# Side-chain edits to a minibinder against a Streptomyces XdhC Rossmann domain-containing protein

Target sequence: MDTRTAVCVLTHDAKSDIPLLSRALGLPLAYVGAMGSRRTHDQRLERLREVGVTEAQLARLHSPIGLDLGARTPEGTAVSITSEIIAHTNHGTGLPLTHISGPIHRTAPVLSLARS

Starting binder, 80 residues: GPRRTIRIFLPKKLDRKKSRFRPLPLTLPDAEVTLIDAEGNEYVAPPEDSDNAGLGVLEDEDGRLVIALAPRSELPLRAR

Predicted complex (target, then binder):
Amino acid sequence: MDTRTAVCVLTHDAKSDIPLLSRALGLPLAYVGAMGSRRTHDQRLERLREVGVTEAQLARLHSPIGLDLGARTPEGTAVSITSEIIAHTNHGTGLPLTHISGPIHRTAPVLSLARS
Amino acid sequence: GPRRTIRIFLPKKLDRKKSRFRPLPLTLPDAEVTLIDAEGNEYVAPPEDSDNAGLGVLEDEDGRLVIALAPRSELPLRAR
Repeated sequence: MDTRTAVCVLTHDAKSDIPLLSRALGLPLAYVGAMGSRRTHDQRLERLREVGVTEAQLARLHSPIGLDLGARTPEGTAVSITSEIIAHTNHGTGLPLTHISGPIHRTAPVLSLARS
Repeated sequence: GPRRTIRIFLPKKLDRKKSRFRPLPLTLPDAEVTLIDAEGNEYVAPPEDSDNAGLGVLEDEDGRLVIALAPRSELPLRAR
């Protein structure tokens, strides 16, 4: 696994995830994400700290995984996760385009005279 | 070439043989998506010359969501 690898832990078992996430966060991976509720995420963070994962490593964890689409179906959840991976990979914001400024396709810097 | 790899780890309690794949109209053509079970078996989509490289969801035998993003795969193609 390398800088082109994304690791997604799409389970509902926070306890069994800890060895895998601890190892993944210690590698120079492109993306590390884990499924779960916000409560599961809080428990996961505490357990990862207990086994020595640093705050800098924890900052790389996308948990709960996915963009907030209000998804309530498996299909919506799949789109939510896929969209976050695409946005992260392409250095996109993940925000609605109506709420951002600058070029929609982030291929090169844009010269700007003013921002408001 | 430098294709991206997405490794999706399955829960220990998932019985892959009793799970169901439902396809979605969703692909990631620049990435290889791999499921990895608790024994380390890897499940990948068929080769790139197939439209079966599509993505979907895995559900258990009760229709509950187990994996929200899975490649089309029924048996391990390789173990690592």

The target is an XdhC Rossmann domain-containing protein from Streptomyces. The binder's first strand pairs with the target backbone at Arg4, Ala6 and Cys8, while other binder residues reach a target helix running from Pro74 to Thr89. All structures and binding outcomes here are computed predictions, and none is measured experimentally. Each design is made from, and compared with, the best one so far, called the incumbent.

## The paired strand and its surroundings

Design 1 changes binder Ile8 to Phe and is a better predicted binder. In the first strand, Ile8 rests against target Leu10, whereas Phe reaches both Leu10 and Cys8. Binder Ile6 also gains contact with target Ala6, and binder Ile67 with target Ala78. The larger ring probably fills the space beside the paired strands more completely. This design becomes the incumbent.

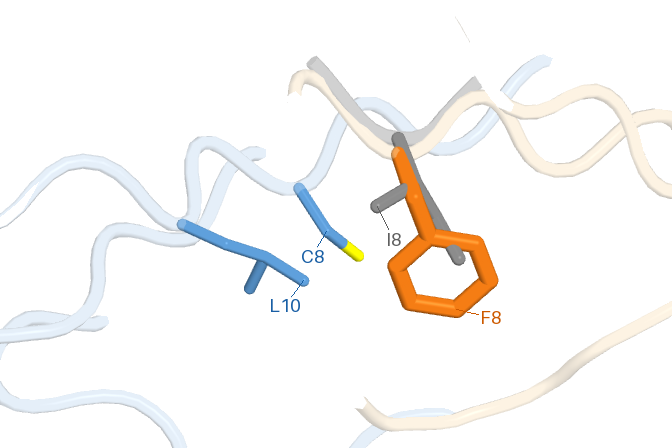
Binder Ile8 to Phe, with the old side chain in gray, the new one in orange, and target Cys8 and Leu10 in blue. Dashes in these pictures mark polar contacts in a single prediction; the text goes by what most predictions agree on, which may be fewer bonds.

Design 2 combines binder Phe9 to Ile with Ala79 to Arg, and the pair is predicted to diminish binding. Ile9 keeps the strand's backbone hydrogen bonds to target Cys8 and Leu10 and still meets Leu20, but exchanges Val7 for Val9. Binder position 79, in a loop, has no lasting contact either way. A hydrogen bond between the two chains' Thr5 residues disappears, as does the contact of binder Ile67 with target Ala78. Neither edit can be blamed alone.

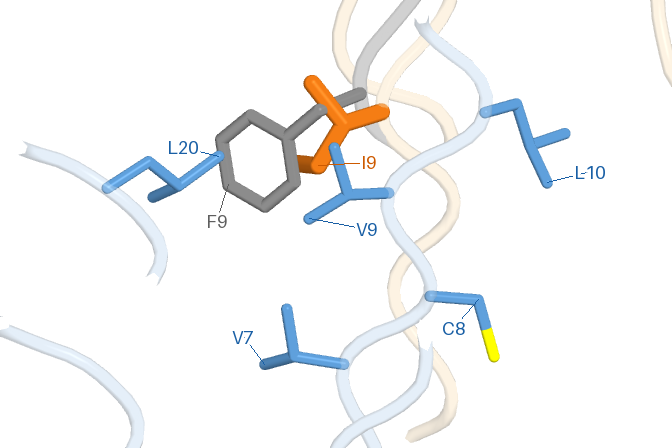
Binder Phe9 to Ile, beside target Val7, Cys8, Val9, Leu10 and Leu20.

In design 3, binder Thr27 to Arg leaves predicted binding about the same. Neither residue holds a contact with the target from this loop position, and the incumbent stays.

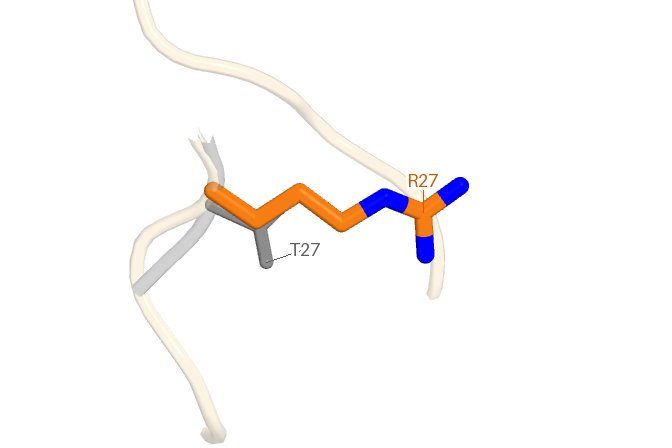
Binder Thr27 to Arg, with no target residue near enough to be drawn.

Design 4, binder Arg4 to Leu, is predicted to boost binding. The old first-strand side chain lies loosely against target Arg4, Thr89 and Asn90. Leu makes similarly light contacts, now with target Arg4, Ala6, Ala30, Ile85 and Thr89. Binder Pro2 loses its contact with target Arg4, and the hydrogen bond between the Thr5 residues goes. Leu plausibly suits this largely nonpolar patch and avoids placing like charges together. The edit is carried forward.

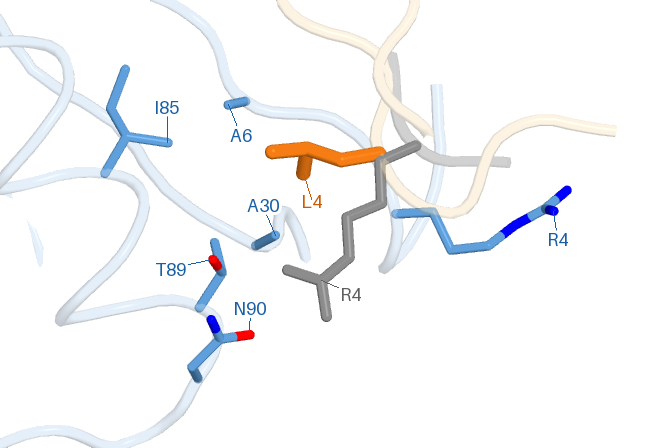
Binder Arg4 to Leu, among target Arg4, Ala6, Ala30, Ile85, Thr89 and Asn90.

## The target helix and the neighboring strand

Design 5 changes binder Arg22 to Lys and Leu55 to Asp, giving a far poorer predicted binder. Lys22, in the second strand, preserves the salt bridge to target Glu75. Asp55 loses the contact that the loop's Leu made with target Thr82. Replacing nonpolar packing with a charge is the likelier cause, although the edits are not tested separately.

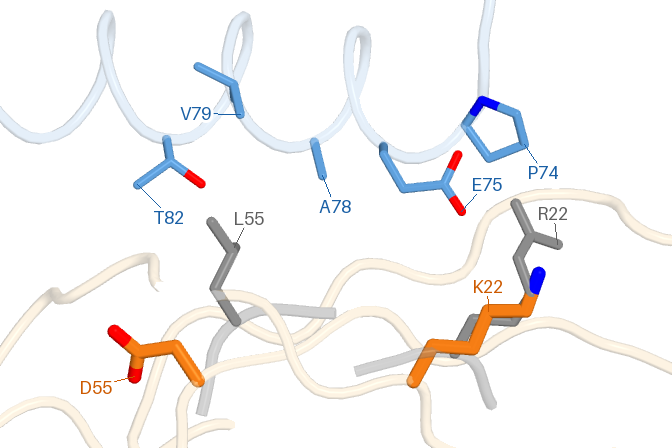
Binder Arg22 to Lys and Leu55 to Asp, along target Pro74, Glu75, Ala78, Val79 and Thr82.

Binder Phe8 to Arg, in design 6, is predicted to diminish binding sharply. Arg still meets target Leu10 but no longer Cys8. Binder Ile6, Leu55 and Ile67 also lose their respective contacts with target Ala6, Thr82 and Ala78. A charge in this hydrophobic spot appears to unsettle packing against both strand and helix.

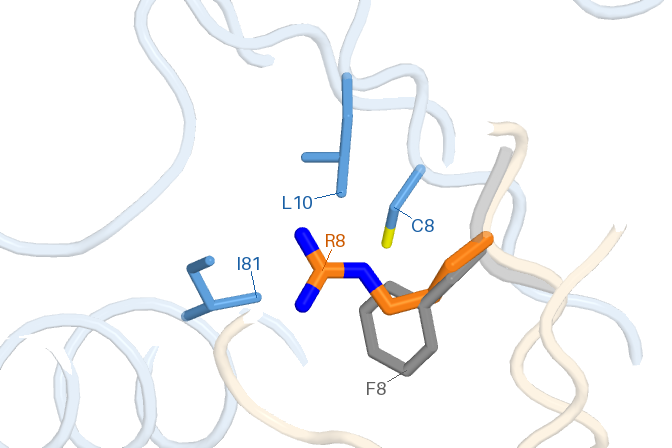
Binder Phe8 to Arg, near target Cys8, Leu10 and Ile81.

Design 7 changes binder Phe9 to Val, with essentially no change in predicted binding. Like Ile, Val keeps the backbone hydrogen bonds and the contact with target Leu20 while trading Val7 for Val9, so that trade alone is unlikely to explain design 2. Binder Leu4 settles against target Arg4, and binder Pro25 gains backbone hydrogen bonding to target Ser116, without net benefit. The incumbent keeps Phe9.

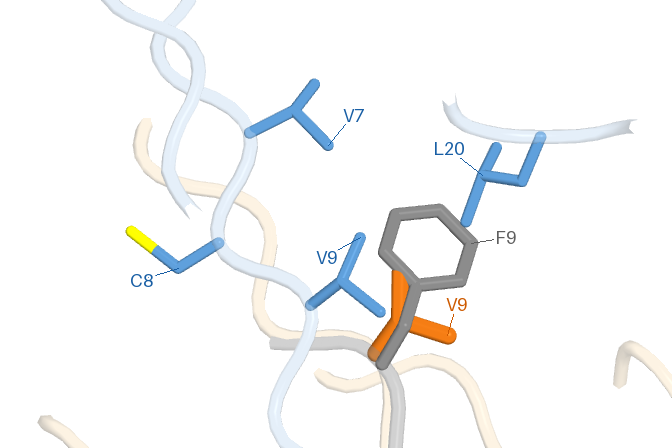
Binder Phe9 to Val, beside target Val7, Cys8, Val9 and Leu20.

With binder Leu4 to Asp, design 8 is a poorer predicted binder. Asp grazes only target Arg4, giving up the light contacts with Ala6, Ala30, Ile85 and Thr89. Since Leu outperforms both Arg and Asp, nonpolar character seems to matter more here than complementing the nearby positive charge.

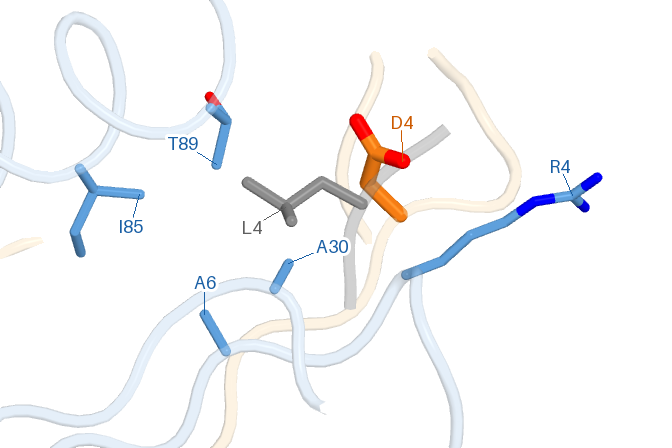
Binder Leu4 to Asp, with target Arg4, Ala6, Ala30, Ile85 and Thr89.

Design 9 pairs binder Phe9 to Asn with Ile67 to Trp and is predicted to diminish binding greatly. In the incumbent, Phe9 lies against target Val7 and Leu20, and loop residue Ile67 against target Ala78 and Ile81. The edited binder cannot be placed reliably, so its contacts are unknown. A polar amide in a hydrophobic patch or a bulky ring crowding the helix could each be responsible.

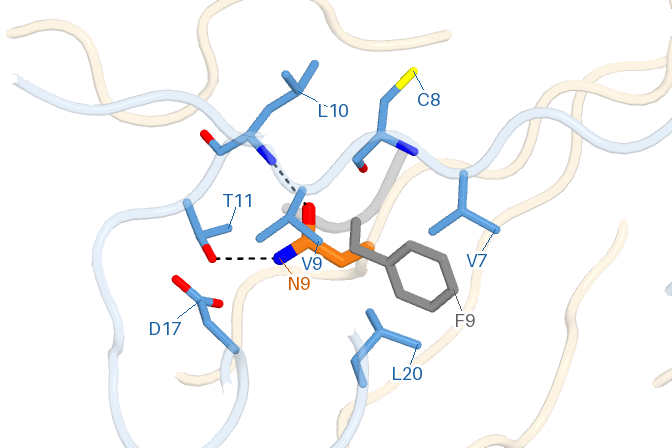
Binder Phe9 to Asn, with nearby target residues including Val7, Val9, Asp17 and Leu20.

Design 10, binder Leu24 to Lys together with Arg64 to Val, is a much poorer predicted binder. Both positions are in loops. Lys24 stays against target Glu75 and adds a salt bridge to it, while Val64 loses a faint contact with target His12. Binder Pro2 and Leu28 gain contacts with target Arg4 and Thr82, respectively. These changes do not explain the decline, but they show that an added salt bridge is no guarantee of improvement.

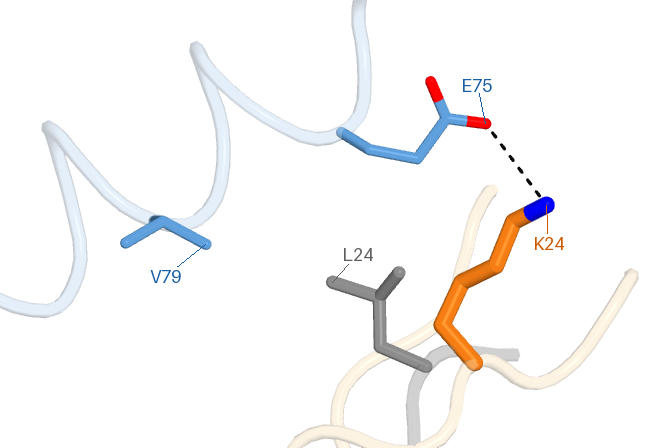
Binder Leu24 to Lys, next to target Glu75 and Val79.

## The binder's loops and adjoining strands

Design 11 changes binder Thr27 to Arg and Arg72 to Ser, which together are predicted to boost binding. Where Thr had no lasting contact, Arg27 lies along target Ala114, Arg115 and Ser116, pairing backbones with Ala114 and hydrogen bonding to the backbone of Arg115. Binder loop position 72 has no stable partner before or after. Binder Arg3 gains contact with target Val110 and a hydrogen bond to the Pro109 backbone, and binder Leu4 settles against target Arg4, while binder Leu28 leaves target Ile86.

Engaging the target's C-terminal tail may account for the gain. However, Thr27 to Arg alone made no difference in design 3, so any benefit may depend on Ser72 or on the Leu4 adopted since. Both edits enter the incumbent.

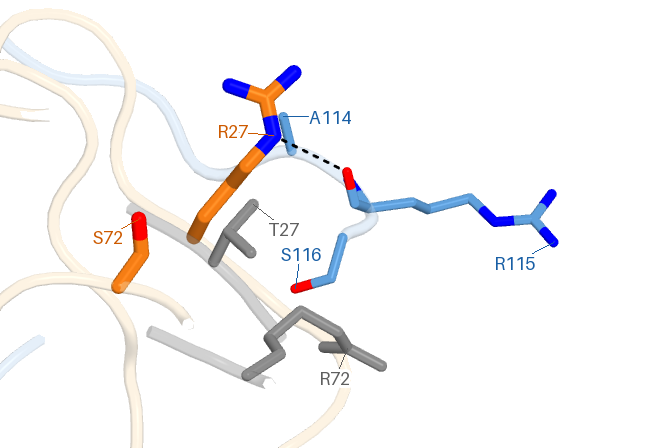
Binder Thr27 to Arg and Arg72 to Ser, with target Ala114, Arg115 and Ser116.

Design 12, binder Phe9 to Tyr, is a comparable predicted binder. Tyr retains the contacts with target Val7 and Leu20 and the backbone bonds to Cys8 and Leu10, and binder Leu26 picks up target Leu113. The hydroxyl seems to be tolerated without adding anything, and Phe9 stays.

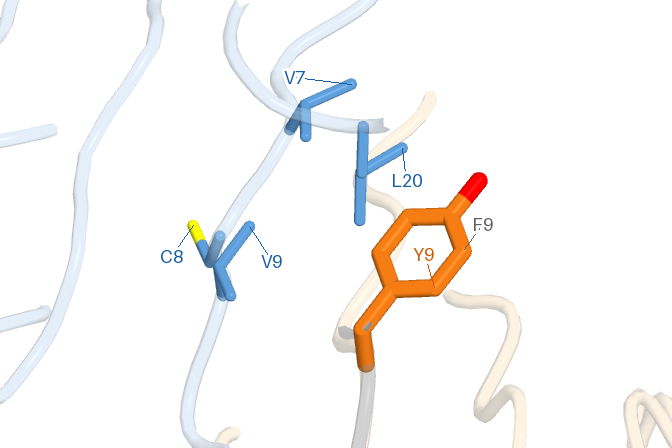
Binder Phe9 to Tyr, beside target Val7, Cys8, Val9 and Leu20.

In design 13, binder Asp30 to Gly and Ile67 to Arg yield a better predicted binder. The edited loop residues make little contact: Gly30 newly brushes target Leu111, and Arg67 keeps a light touch on target Ala78 while losing one on Leu10. Elsewhere, binder Leu28 gains target Ile86 and Ser112, binder Arg3 moves its hydrogen bond from the backbone of target Pro109 to that of Val110, and binder Leu4 loses target Thr89. Glycine's flexibility may help the loop settle against the tail, but neither edit is isolated. Both are carried forward.

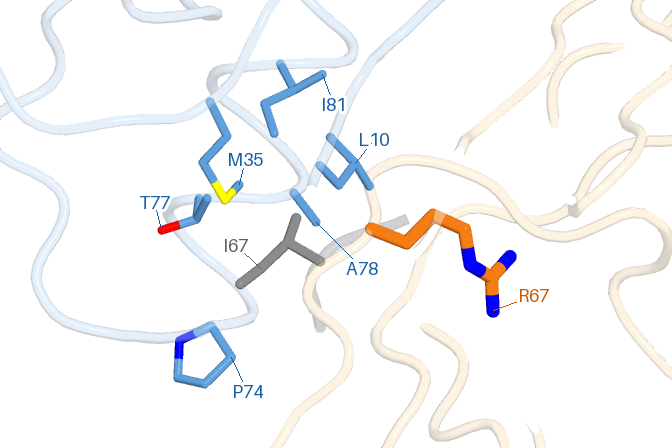
Binder Ile67 to Arg, among target Leu10, Met35, Pro74, Thr77, Ala78 and Ile81.

Design 14 changes binder Arg7 to Val and Leu10 to Phe, and is predicted to diminish binding severely. In the incumbent, Arg7 rests on target Met1 and pairs with the backbone of Ala6 and Cys8, while binder Leu10, just past the strand, skims target Thr11. No dependable arrangement emerges for the new complex. Lost reach toward Met1 or added bulk at the strand's end are possible causes.

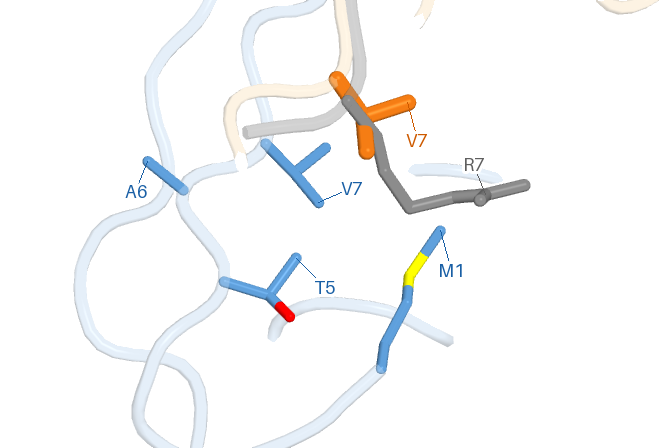
Binder Arg7 to Val, near target Met1, Thr5, Ala6 and Val7.

Binder Leu26 to Lys and Leu69 to Met make design 15 a far poorer predicted binder. Before the edits, Leu26 contacts target Leu113 and hydrogen bonds through its backbone to Ser116, and Leu69 contacts target Thr82. The new binder's placement is too uncertain to assign contacts. A charge facing Leu113 could disrupt packing on the tail, though Met69 may also contribute.

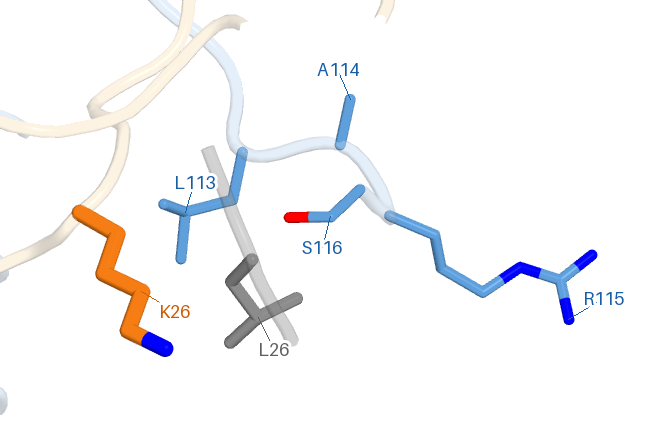
Binder Leu26 to Lys, laid onto the incumbent's pose, with target Leu113, Ala114, Arg115 and Ser116.

Design 16, binder Leu69 to Ala with Ser73 to Gln, is predicted to diminish binding. Ala69 no longer reaches target Thr82, and Gln73 loses a marginal contact with target Ser116. Other contacts rearrange: binder Leu28, for example, trades target Ser112 for Thr82, binder Leu4 leaves target Ala6, and binder Arg27 loses its hydrogen bond to target Arg115. Reduced packing on the helix is a reasonable explanation, but the two loop edits cannot be separated.

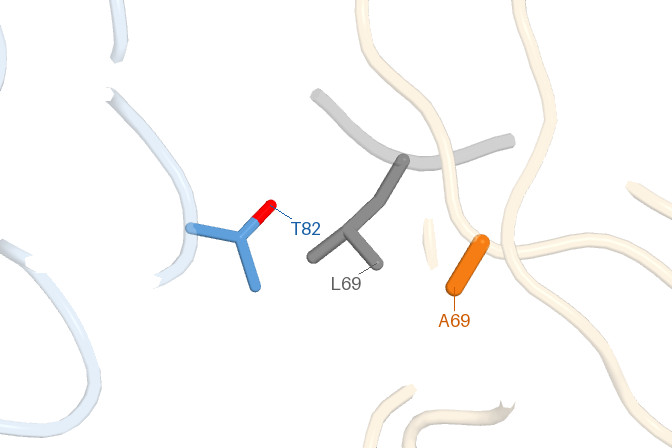
Binder Leu69 to Ala, opposite target Thr82.

Design 17 combines binder Phe8 to Met with Ala31 to Glu and is a much poorer predicted binder. It yields no trustworthy model of the complex. The edits remove the ring that meets target Cys8 and Leu10 and put a charge at a third-strand position lightly touching target Leu111. Either could be costly.

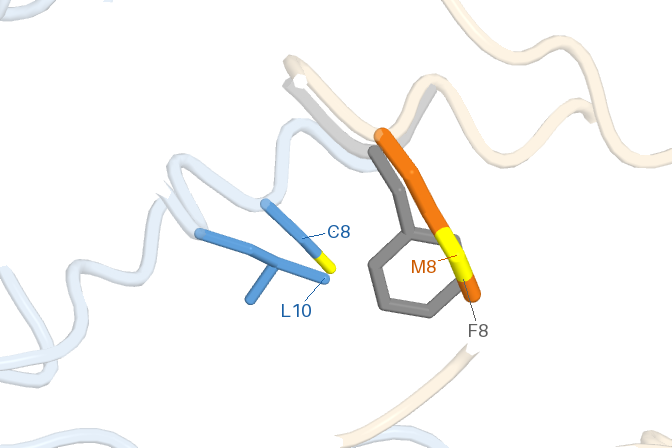
Binder Phe8 to Met, beside target Cys8 and Leu10.

In design 18, binder Ala31 to Val is predicted to diminish binding. Val touches target Leu111 only lightly, as Ala does. Binder Ile6 gains target Ile85, but binder Leu28 loses target Leu111 and Ser112, and binder Leu4 loses target Ala6. The branched side chain may nudge the neighboring loop away from the tail.

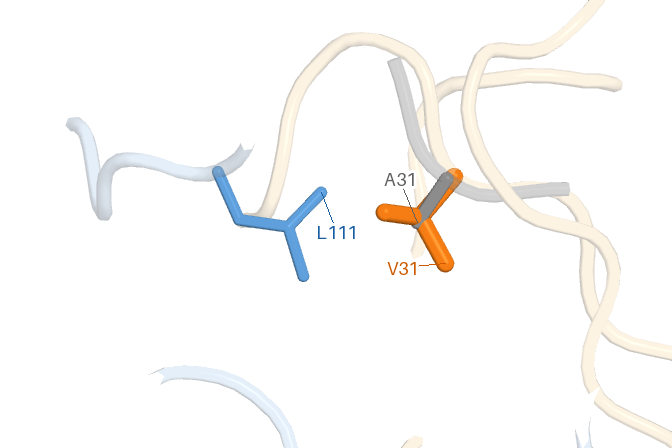
Binder Ala31 to Val, next to target Leu111.

## The whole interface

Design 13 is the best overall and a far better predicted binder than the start, with a confidently modelled interface. It carries Arg4 to Leu, Ile8 to Phe, Thr27 to Arg, Asp30 to Gly, Ile67 to Arg and Arg72 to Ser.

Final binder sequence: GPRLTIRFFLPKKLDRKKSRFRPLPLRLPGAEVTLIDAEGNEYVAPPEDSDNAGLGVLEDEDGRLVRALAPSSELPLRAR

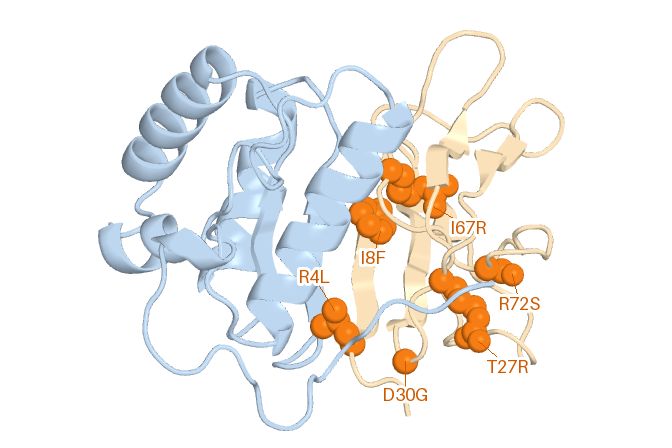
The final complex, with the target in pale blue, the binder in pale orange, and side chains that differ from the start as orange spheres.

The predictions favor a binder strand whose positions 5, 7 and 9 pair with the target backbone from Arg4 to Leu10. The clearest side-chain preferences, each shown by single edits, are for nonpolar Leu at binder position 4 and aromatic Phe at position 8, facing target Cys8 and Leu10. Position 9 is more permissive, accepting Phe, Tyr or Val against target Leu20.

At the helix, the favored binder sets Leu55 and Leu69 against target Thr82, with binder Arg22 and Leu24 meeting target Glu75. At the tail, it uses backbone hydrogen bonds from binder positions 25 to 27, nonpolar packing from Leu26 and Leu28, and a small Ala31. Apart from Ala31, support for these residues comes from modelled contacts or combined edits, as it does for Gly30, Arg67 and Ser72.

The predictions argue against charge at binder positions 4 and 8 and extra bulk at 31. More tentatively, they discourage charged replacements for the leucines at 24, 26 and 55, and shortening Leu69.